# Substitutions in a nanobody against a bacterial VOC family protein

The target is a bacterial protein of the VOC family, or possibly one domain of it. The binding site spans several strands, nearby loops and a helical patch.

Target sequence: MTLKHISAISLFVEDLPASRAFYCAVFGVPVVYEDDNCAVVQFEHLLVNLLKVANAADIVAPGAVAPRDAGSRFQLSIWVADVDAVCAHLRQRGVAFHGPLDRPWGLRTINFVDPAGHSWEVGQQLNGTATAEPVS

Starting nanobody: DVQLVESGGGLVQPGGSLRLSCAASGFIISILDMGWFRQAPGKEREFIGSITAVIGETFYAVSEKGRFTISRDNSKNTLYLQMNSLRPEDTAVYYCAALNPFSSGGTSYWGQGTLVTVSS

Structure prediction before any mutation:
């Protein structure tokens, strides 16, 4: 038995059409299954299940679904070759983001939220040299 | 629109083999849990076996005693049931089913069925 491969992440959303459109447009990922309650999109190595929050309670039992304003408890990250190109891509689509910032651990990063408030980070590995983080 | 269409049923002699197919449309077949069921005349629908979404782990009803094998071919978007050592009591309408594992109260989908008759 191995528990080393995450197959899917479920993200709870209030506006499924808006979240679906955002994921397709921003990430260019295909929808591989959808019905009235969810849309499942395929990232290269895992699925993202965009699930209406109304249908999430049984999924998380015995835990509870947090309200939208509970703040972030996780962040999704993608590493890319050129984060500044991602900035241009997001600007063209009207997506607000924070950064870019050069982090002390050697990444140039941006952060943004999806329509449901889920946190995303996109990072570029700087050329093997960690530098003091520039003031943001 | 999810649709499931079974085929491959027919008349077969006892001891023979058949492979049933279930062509899926409206989703990529590896994304949903899928299974095979059958219903003999006058009986309730009976679970035969299933294959899990993504990983593709198979489970079989004890009554099948190793005679049936479930597989899927992602390139053809098709689920299969290989039936060997068929007996007259295997005579039934065979159904393909899919279940959405991503939502509470997940939607189930059923095909129309294909008839298998085992007789000499």

All structures and outcomes here are predictions, and none rests on a measurement. Residues are numbered sequentially along each chain, without an antibody numbering scheme. Each trial alters the parent, meaning the best nanobody so far, and is compared with it.

## Trial 1: Thr107 to Lys

Binder Thr107, in the CDR3 loop, grazes target Asp35. With lysine, computed binding goes up, and this becomes the parent. Lys107 lightly touches target Tyr33, Asp35 and Asp36, so its positive charge probably complements the two acids.

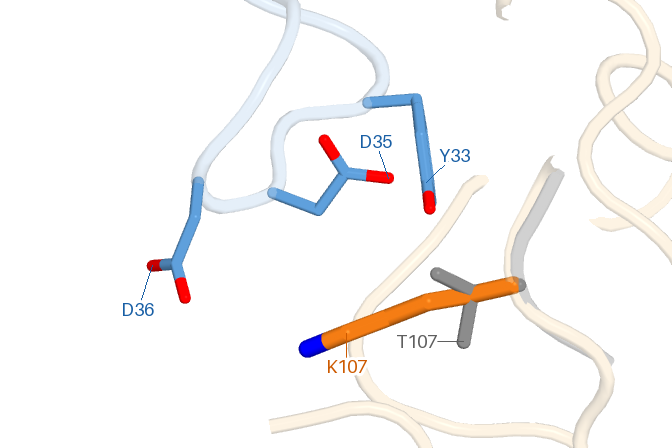
Thr107 to Lys, with the old side chain gray, the new one orange, and target Tyr33, Asp35 and Asp36 blue. Only one of the repeated predictions is pictured each time, with dashes for its possible hydrogen bonds; the description keeps to bonds found in a majority of the models.

## Trial 2: Asn100 to Trp, Ser104 to Leu

In CDR3, Asn100 rests against target Tyr33 and hydrogen-bonds to Asp35, while Ser104 bonds to the target backbone at Asn55 and Asp58. The pair of substitutions is predicted to be very harmful. No reliable complex emerges; added bulk and lost hydrogen bonds could both contribute.

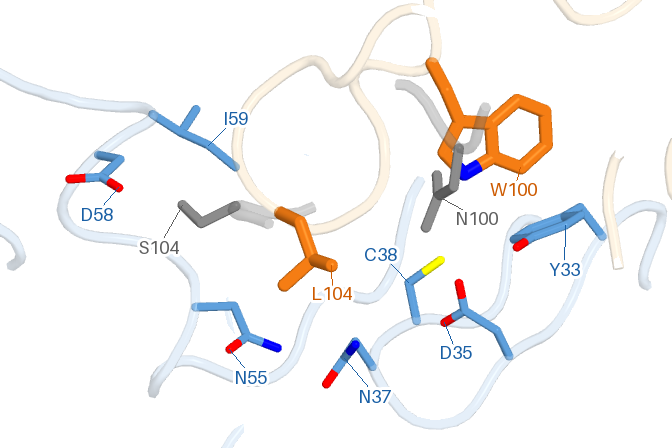
Asn100 to Trp and Ser104 to Leu, near target Tyr33, Asp35, Asn55 and Asp58.

## Trial 3: Ile28 to Val, Ile31 to Val

Both CDR1 isoleucines touch target Val32, and Ile31 also reaches target Tyr33 and Leu47. The variant is expected to be a stronger binder and becomes the parent. Both valines contact target Val32, with Val28 making a backbone hydrogen bond to it, and Val31 also meets target Val40. Smaller side chains may seat the loop better, though neither can be credited alone.

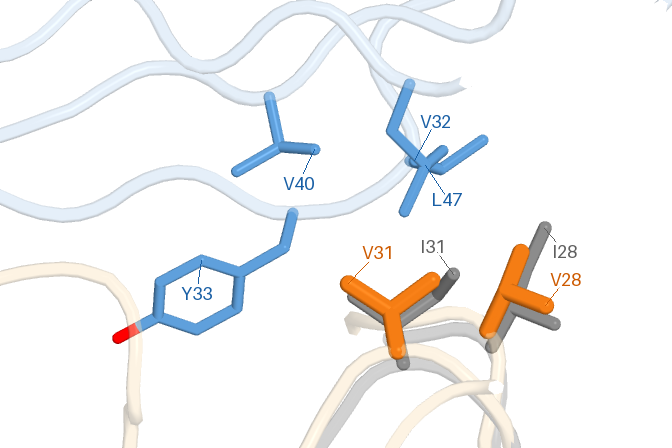
Ile28 and Ile31 to Val, beside target Val32, Tyr33, Val40 and Leu47.

## Trial 4: Val28 to Ile, Ser104 to Ala

Binder Val28 lies against target Val32, and Ser104 hydrogen-bonds to target Asn55 and Asp58. Computed binding goes down. Ile28 keeps valine's contacts, but Ala104 merely leans on target Asp58, and binder Phe27 loses target Tyr33. Either the missing bonds or the larger residue at 28 could be responsible.

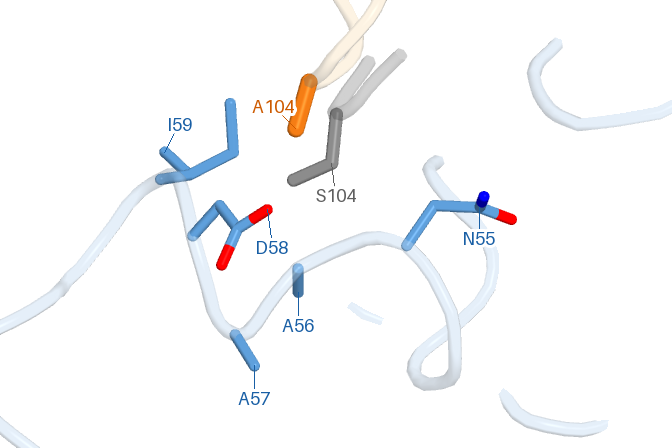
Ser104 to Ala, near target Asn55, Asp58 and Ile59.

## Trial 5: Phe102 to Pro, Tyr109 to Ile

In CDR3, Phe102 contacts target Val40 and Asn49, with a backbone hydrogen bond to the latter, while Tyr109 touches and hydrogen-bonds to target Tyr33. Computed binding drops sharply, leaving no dependable pose. Removing both rings probably costs too much packing.

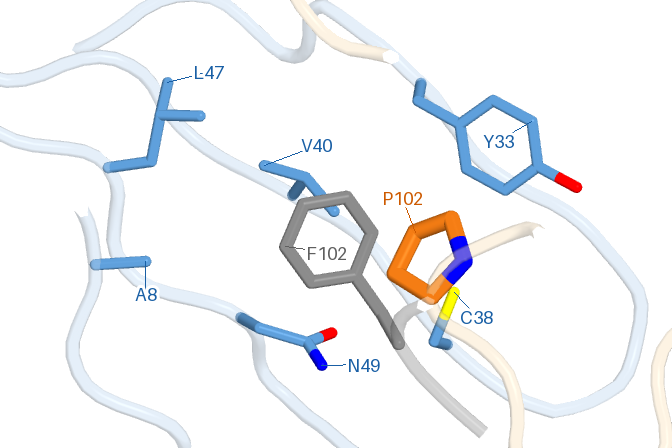
Phe102 to Pro, facing target Tyr33, Val40, Leu47 and Asn49.

## Trial 6: Leu32 to Ile, Phe102 to Leu

Leu32 in CDR1 sits against target Tyr33, and binder Phe102 against target Val40 and Asn49. A much weaker binder is expected, and its placement is uncertain. Both substitutions preserve hydrophobicity, suggesting that shape matters at one or both positions.

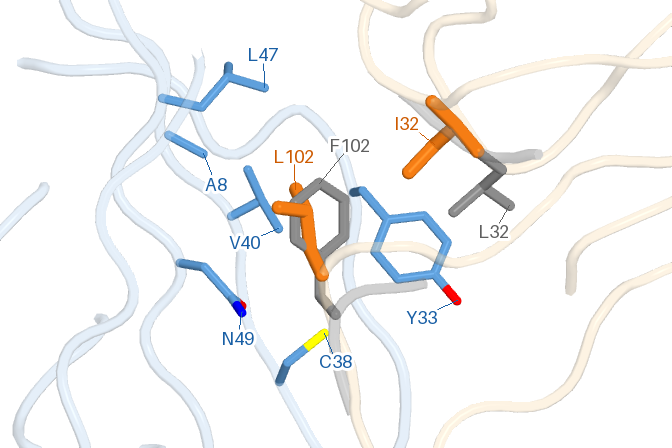
Leu32 to Ile and Phe102 to Leu, with target Tyr33, Val40 and Asn49.

## Trial 7: Val54 to Leu, Ile55 to Ala

These CDR2 residues brush target Ser7, and Val54 also grazes target Leu47. The change is predicted to be harmless, but without a gain the parent stays. Leu54 settles against target Leu47, while Ala55 has no consistent partner. The effects may cancel, or this edge may matter little.

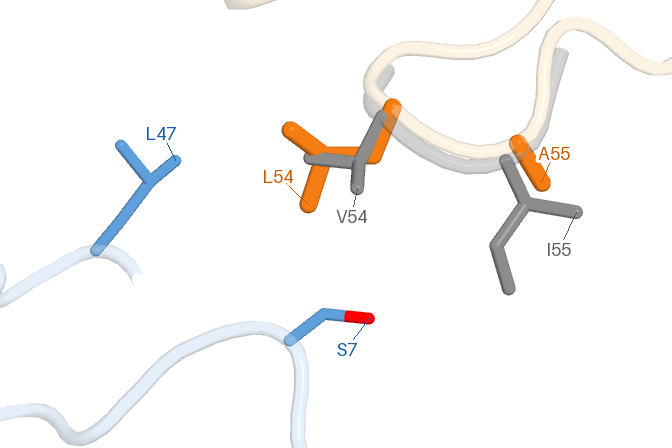
Val54 to Leu and Ile55 to Ala, near target Ser7 and Leu47.

## Trial 8: Phe102 to Leu

Binder Phe102, resting on target Val40 and Asn49, now changes alone. Computed binding goes down steeply. Leucine keeps the contacts with target Asn49 but loses Val40, and binder Ser104's hydrogen bonds rearrange. The ring apparently fills space that leucine cannot, which could also account for trial 6.

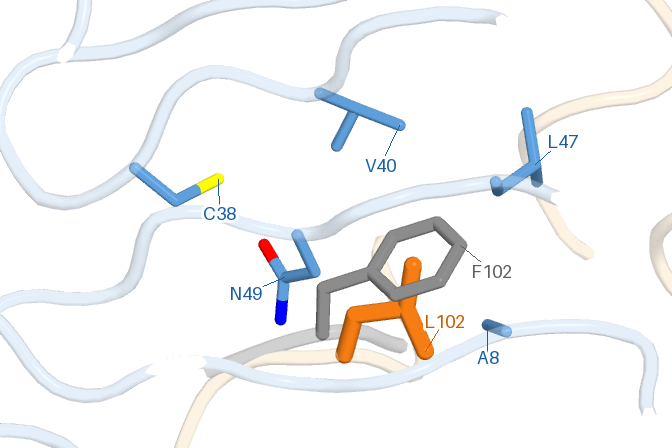
Phe102 to Leu, among target Val40, Leu47 and Asn49.

## Trial 9: Phe102 to Gln, Ser103 to Lys

Binder Phe102 covers target Val40 and Asn49, while its neighbor Ser103 skims target Asn37, Leu51, Asn55 and Ile59. This combination is predicted to be severely harmful and yields no trustworthy pose. Losing the ring may be explanation enough, so lysine's effect remains unknown.

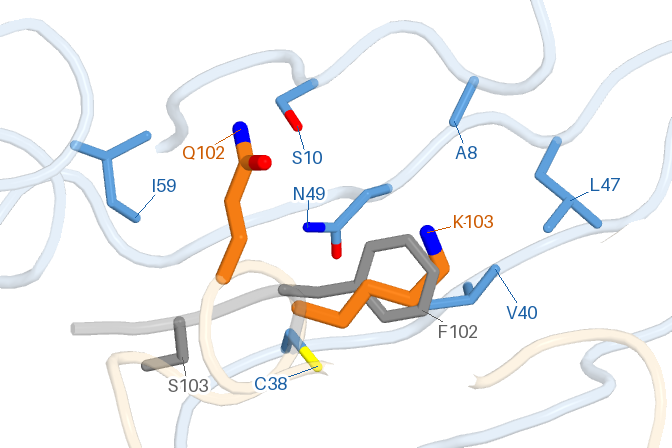
Phe102 to Gln and Ser103 to Lys, near target Val40, Asn49 and Ile59.

## Trial 10: Ser103 to Tyr

Binder Ser103 makes only glancing contact with target Asn37, Leu51, Asn55 and Ile59. Tyrosine is predicted to be helpful and is carried forward. It hydrogen-bonds to target Asp35 and Asn37 and also presses against Cys38, Leu51 and Asn55. Filling this space seems to outweigh binder Ser104's lost bonds to target Asn55.

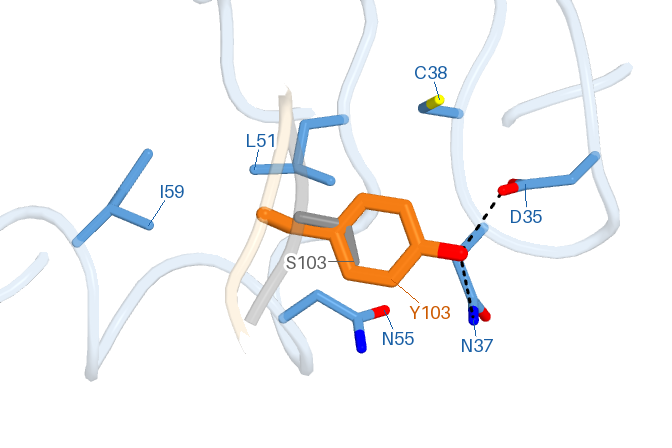
Ser103 to Tyr, among target Asp35, Asn37, Cys38, Leu51 and Asn55.

## Trial 11: Ser104 to Pro

Binder Ser104 now just rests on target Asp58. Computed binding holds roughly steady with proline, so the parent is retained. Pro104 touches target Asp58 and Ile59. With serine's hydrogen bonds already gone, there is probably little to lose.

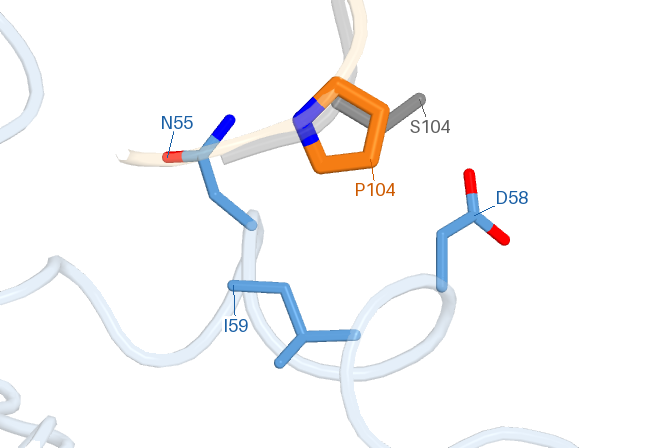
Ser104 to Pro, beside target Asn55, Asp58 and Ile59.

## Trial 12: Tyr103 to Leu

Binder Tyr103 bonds to target Asp35 and Asn37 and contacts Cys38, Leu51 and Asn55. Leucine is predicted to be harmless, though tyrosine stays. Leu103 touches target Asn37, Leu51 and Asn55 without hydrogen bonds, suggesting that filling the space matters more than the hydroxyl.

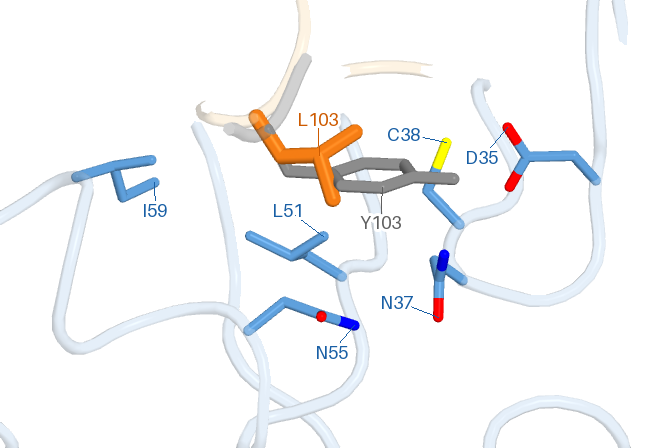
Tyr103 to Leu, with target Asp35, Asn37, Leu51 and Asn55.

## Trial 13: Leu99 to Lys, Ser104 to Pro

In CDR3, Leu99 has no stable target contact, and Ser104 touches target Asp58. Computed binding goes up, and both substitutions enter the parent. Pro104 adds target Ile59, while Lys99 finds no regular partner. Since proline alone makes little difference, the gain seems to need lysine, by itself or with proline. The contacts do not explain why.

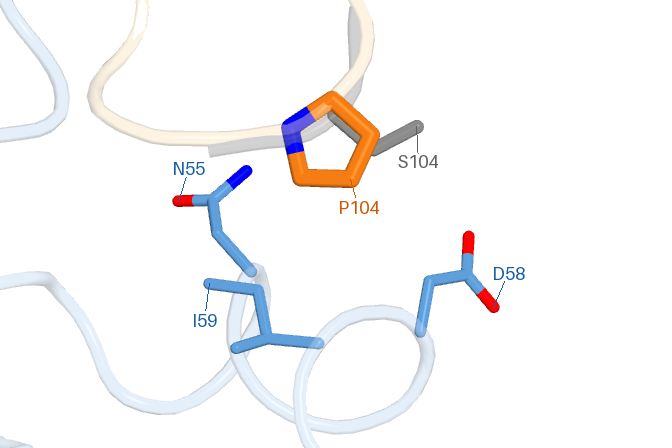
Ser104 to Pro, against target Asp58 and Ile59.

## Trial 14: Tyr109 to Trp

Binder Tyr109 lies against target Tyr33 and hydrogen-bonds to it. The variant is expected to be a weaker binder. Tryptophan keeps the contact without the bond, and binder Phe27 loses its hold on target Tyr33. A larger ring apparently cannot replace tyrosine's fit and hydroxyl.

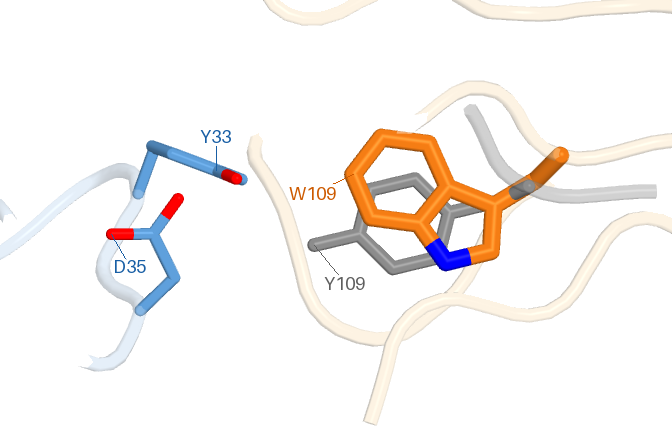
Tyr109 to Trp, near target Tyr33 and Asp35.

## Trial 15: Asn100 to Ser, Phe102 to Asp

Binder Asn100 now bonds to target Tyr33 and Asp35, while Phe102 nestles among target Tyr33, Val40, Leu47 and Asn49. Computed binding falls far below the parent's, with no convincing complex. Burying a charge on this largely hydrophobic patch is probably costly, though serine may contribute.

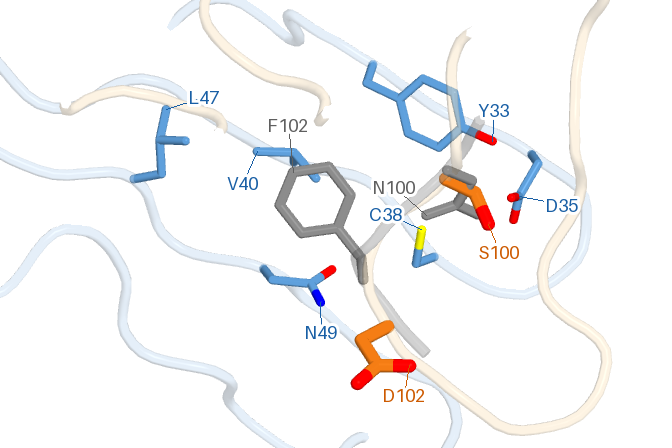
Asn100 to Ser and Phe102 to Asp, with target Tyr33, Asp35, Val40 and Leu47.

## Trial 16: Tyr109 to Asp

Binder Tyr109 offers target Tyr33 both packing and a hydrogen bond. Aspartate is predicted to be harmful. It makes no lasting target contact, probably because it is too short. Like tryptophan, it gives up the bond.

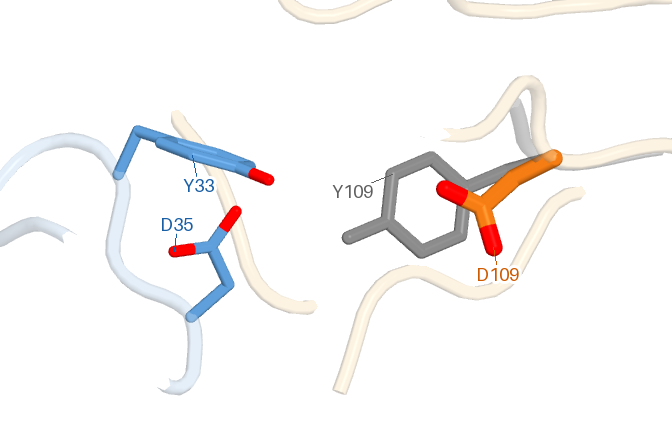
Tyr109 to Asp, near target Tyr33 and Asp35.

## Trial 17: Val31 to Glu

Binder Val31 sits against target Val32. Glutamate is expected to give a far weaker binder, which cannot be placed reliably. A longer, charged side chain likely suits this hydrophobic spot poorly.

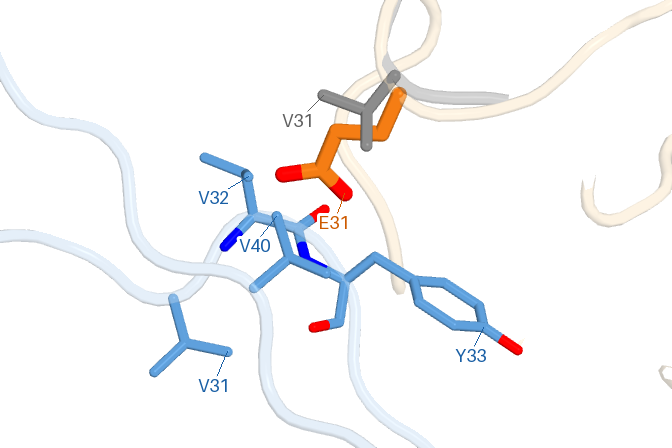
Binder Val31 to Glu, overlaid on the parent's pose, near the target's own Val31, Val32, Tyr33 and Val40.

## Trial 18: Val28 to Ser, Tyr103 to Phe

Binder Val28 contacts target Val32, and Tyr103 hydrogen-bonds to target Asp35 and Asn37. Computed binding goes down. Ser28 keeps its contact and backbone bond, while Phe103 loses tyrosine's bonds and touches target Asn37, Leu51, Asn55 and Ile59. Because leucine manages without those bonds, reduced hydrophobicity at 28 is a plausible cause, but neither substitution is tested alone.

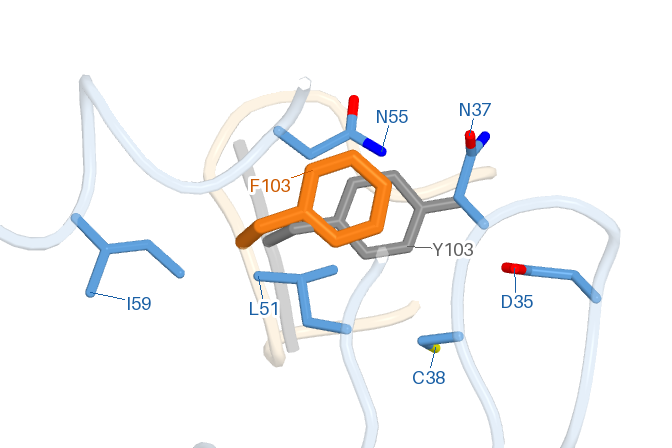
Tyr103 to Phe, among target Asp35, Asn37, Leu51, Asn55 and Ile59.

## The final design

The best design comes from trial 13, with computed binding far above the start's. It carries Ile28 to Val, Ile31 to Val, Leu99 to Lys, Ser103 to Tyr, Ser104 to Pro and Thr107 to Lys, and its interface is modelled with confidence.

Final sequence: DVQLVESGGGLVQPGGSLRLSCAASGFVISVLDMGWFRQAPGKEREFIGSITAVIGETFYAVSEKGRFTISRDNSKNTLYLQMNSLRPEDTAVYYCAAKNPFYPGGKSYWGQGTLVTVSS

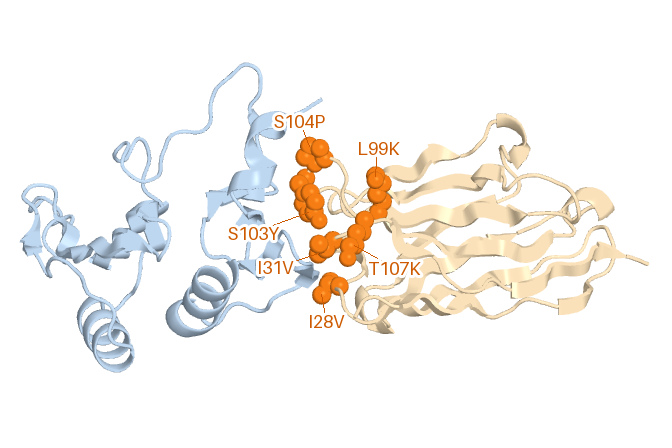
The final complex, with the target pale blue, the binder pale orange and side chains that differ from the start as orange spheres.

## What this target wants from a binder

The predictions favor phenylalanine at binder position 102, set among target Tyr33, Val40, Leu47 and Asn49. They also favor surrounding target Tyr33, with binder Val2, Phe27 and Leu32 supplying packing and Asn100 and Tyr109 adding hydrogen bonds.

Binder position 103 does best with a space-filling residue such as tyrosine or leucine, and positions 28 and 31 with small hydrophobic valines against target Val32. Lysine is favored at binder position 107, near target Asp35 and Asp36, and at position 99 alongside Pro104.

The predictions argue against replacing the binder's Phe102, even with leucine, giving up Tyr109's hydrogen bond, or putting an acid at binder position 31.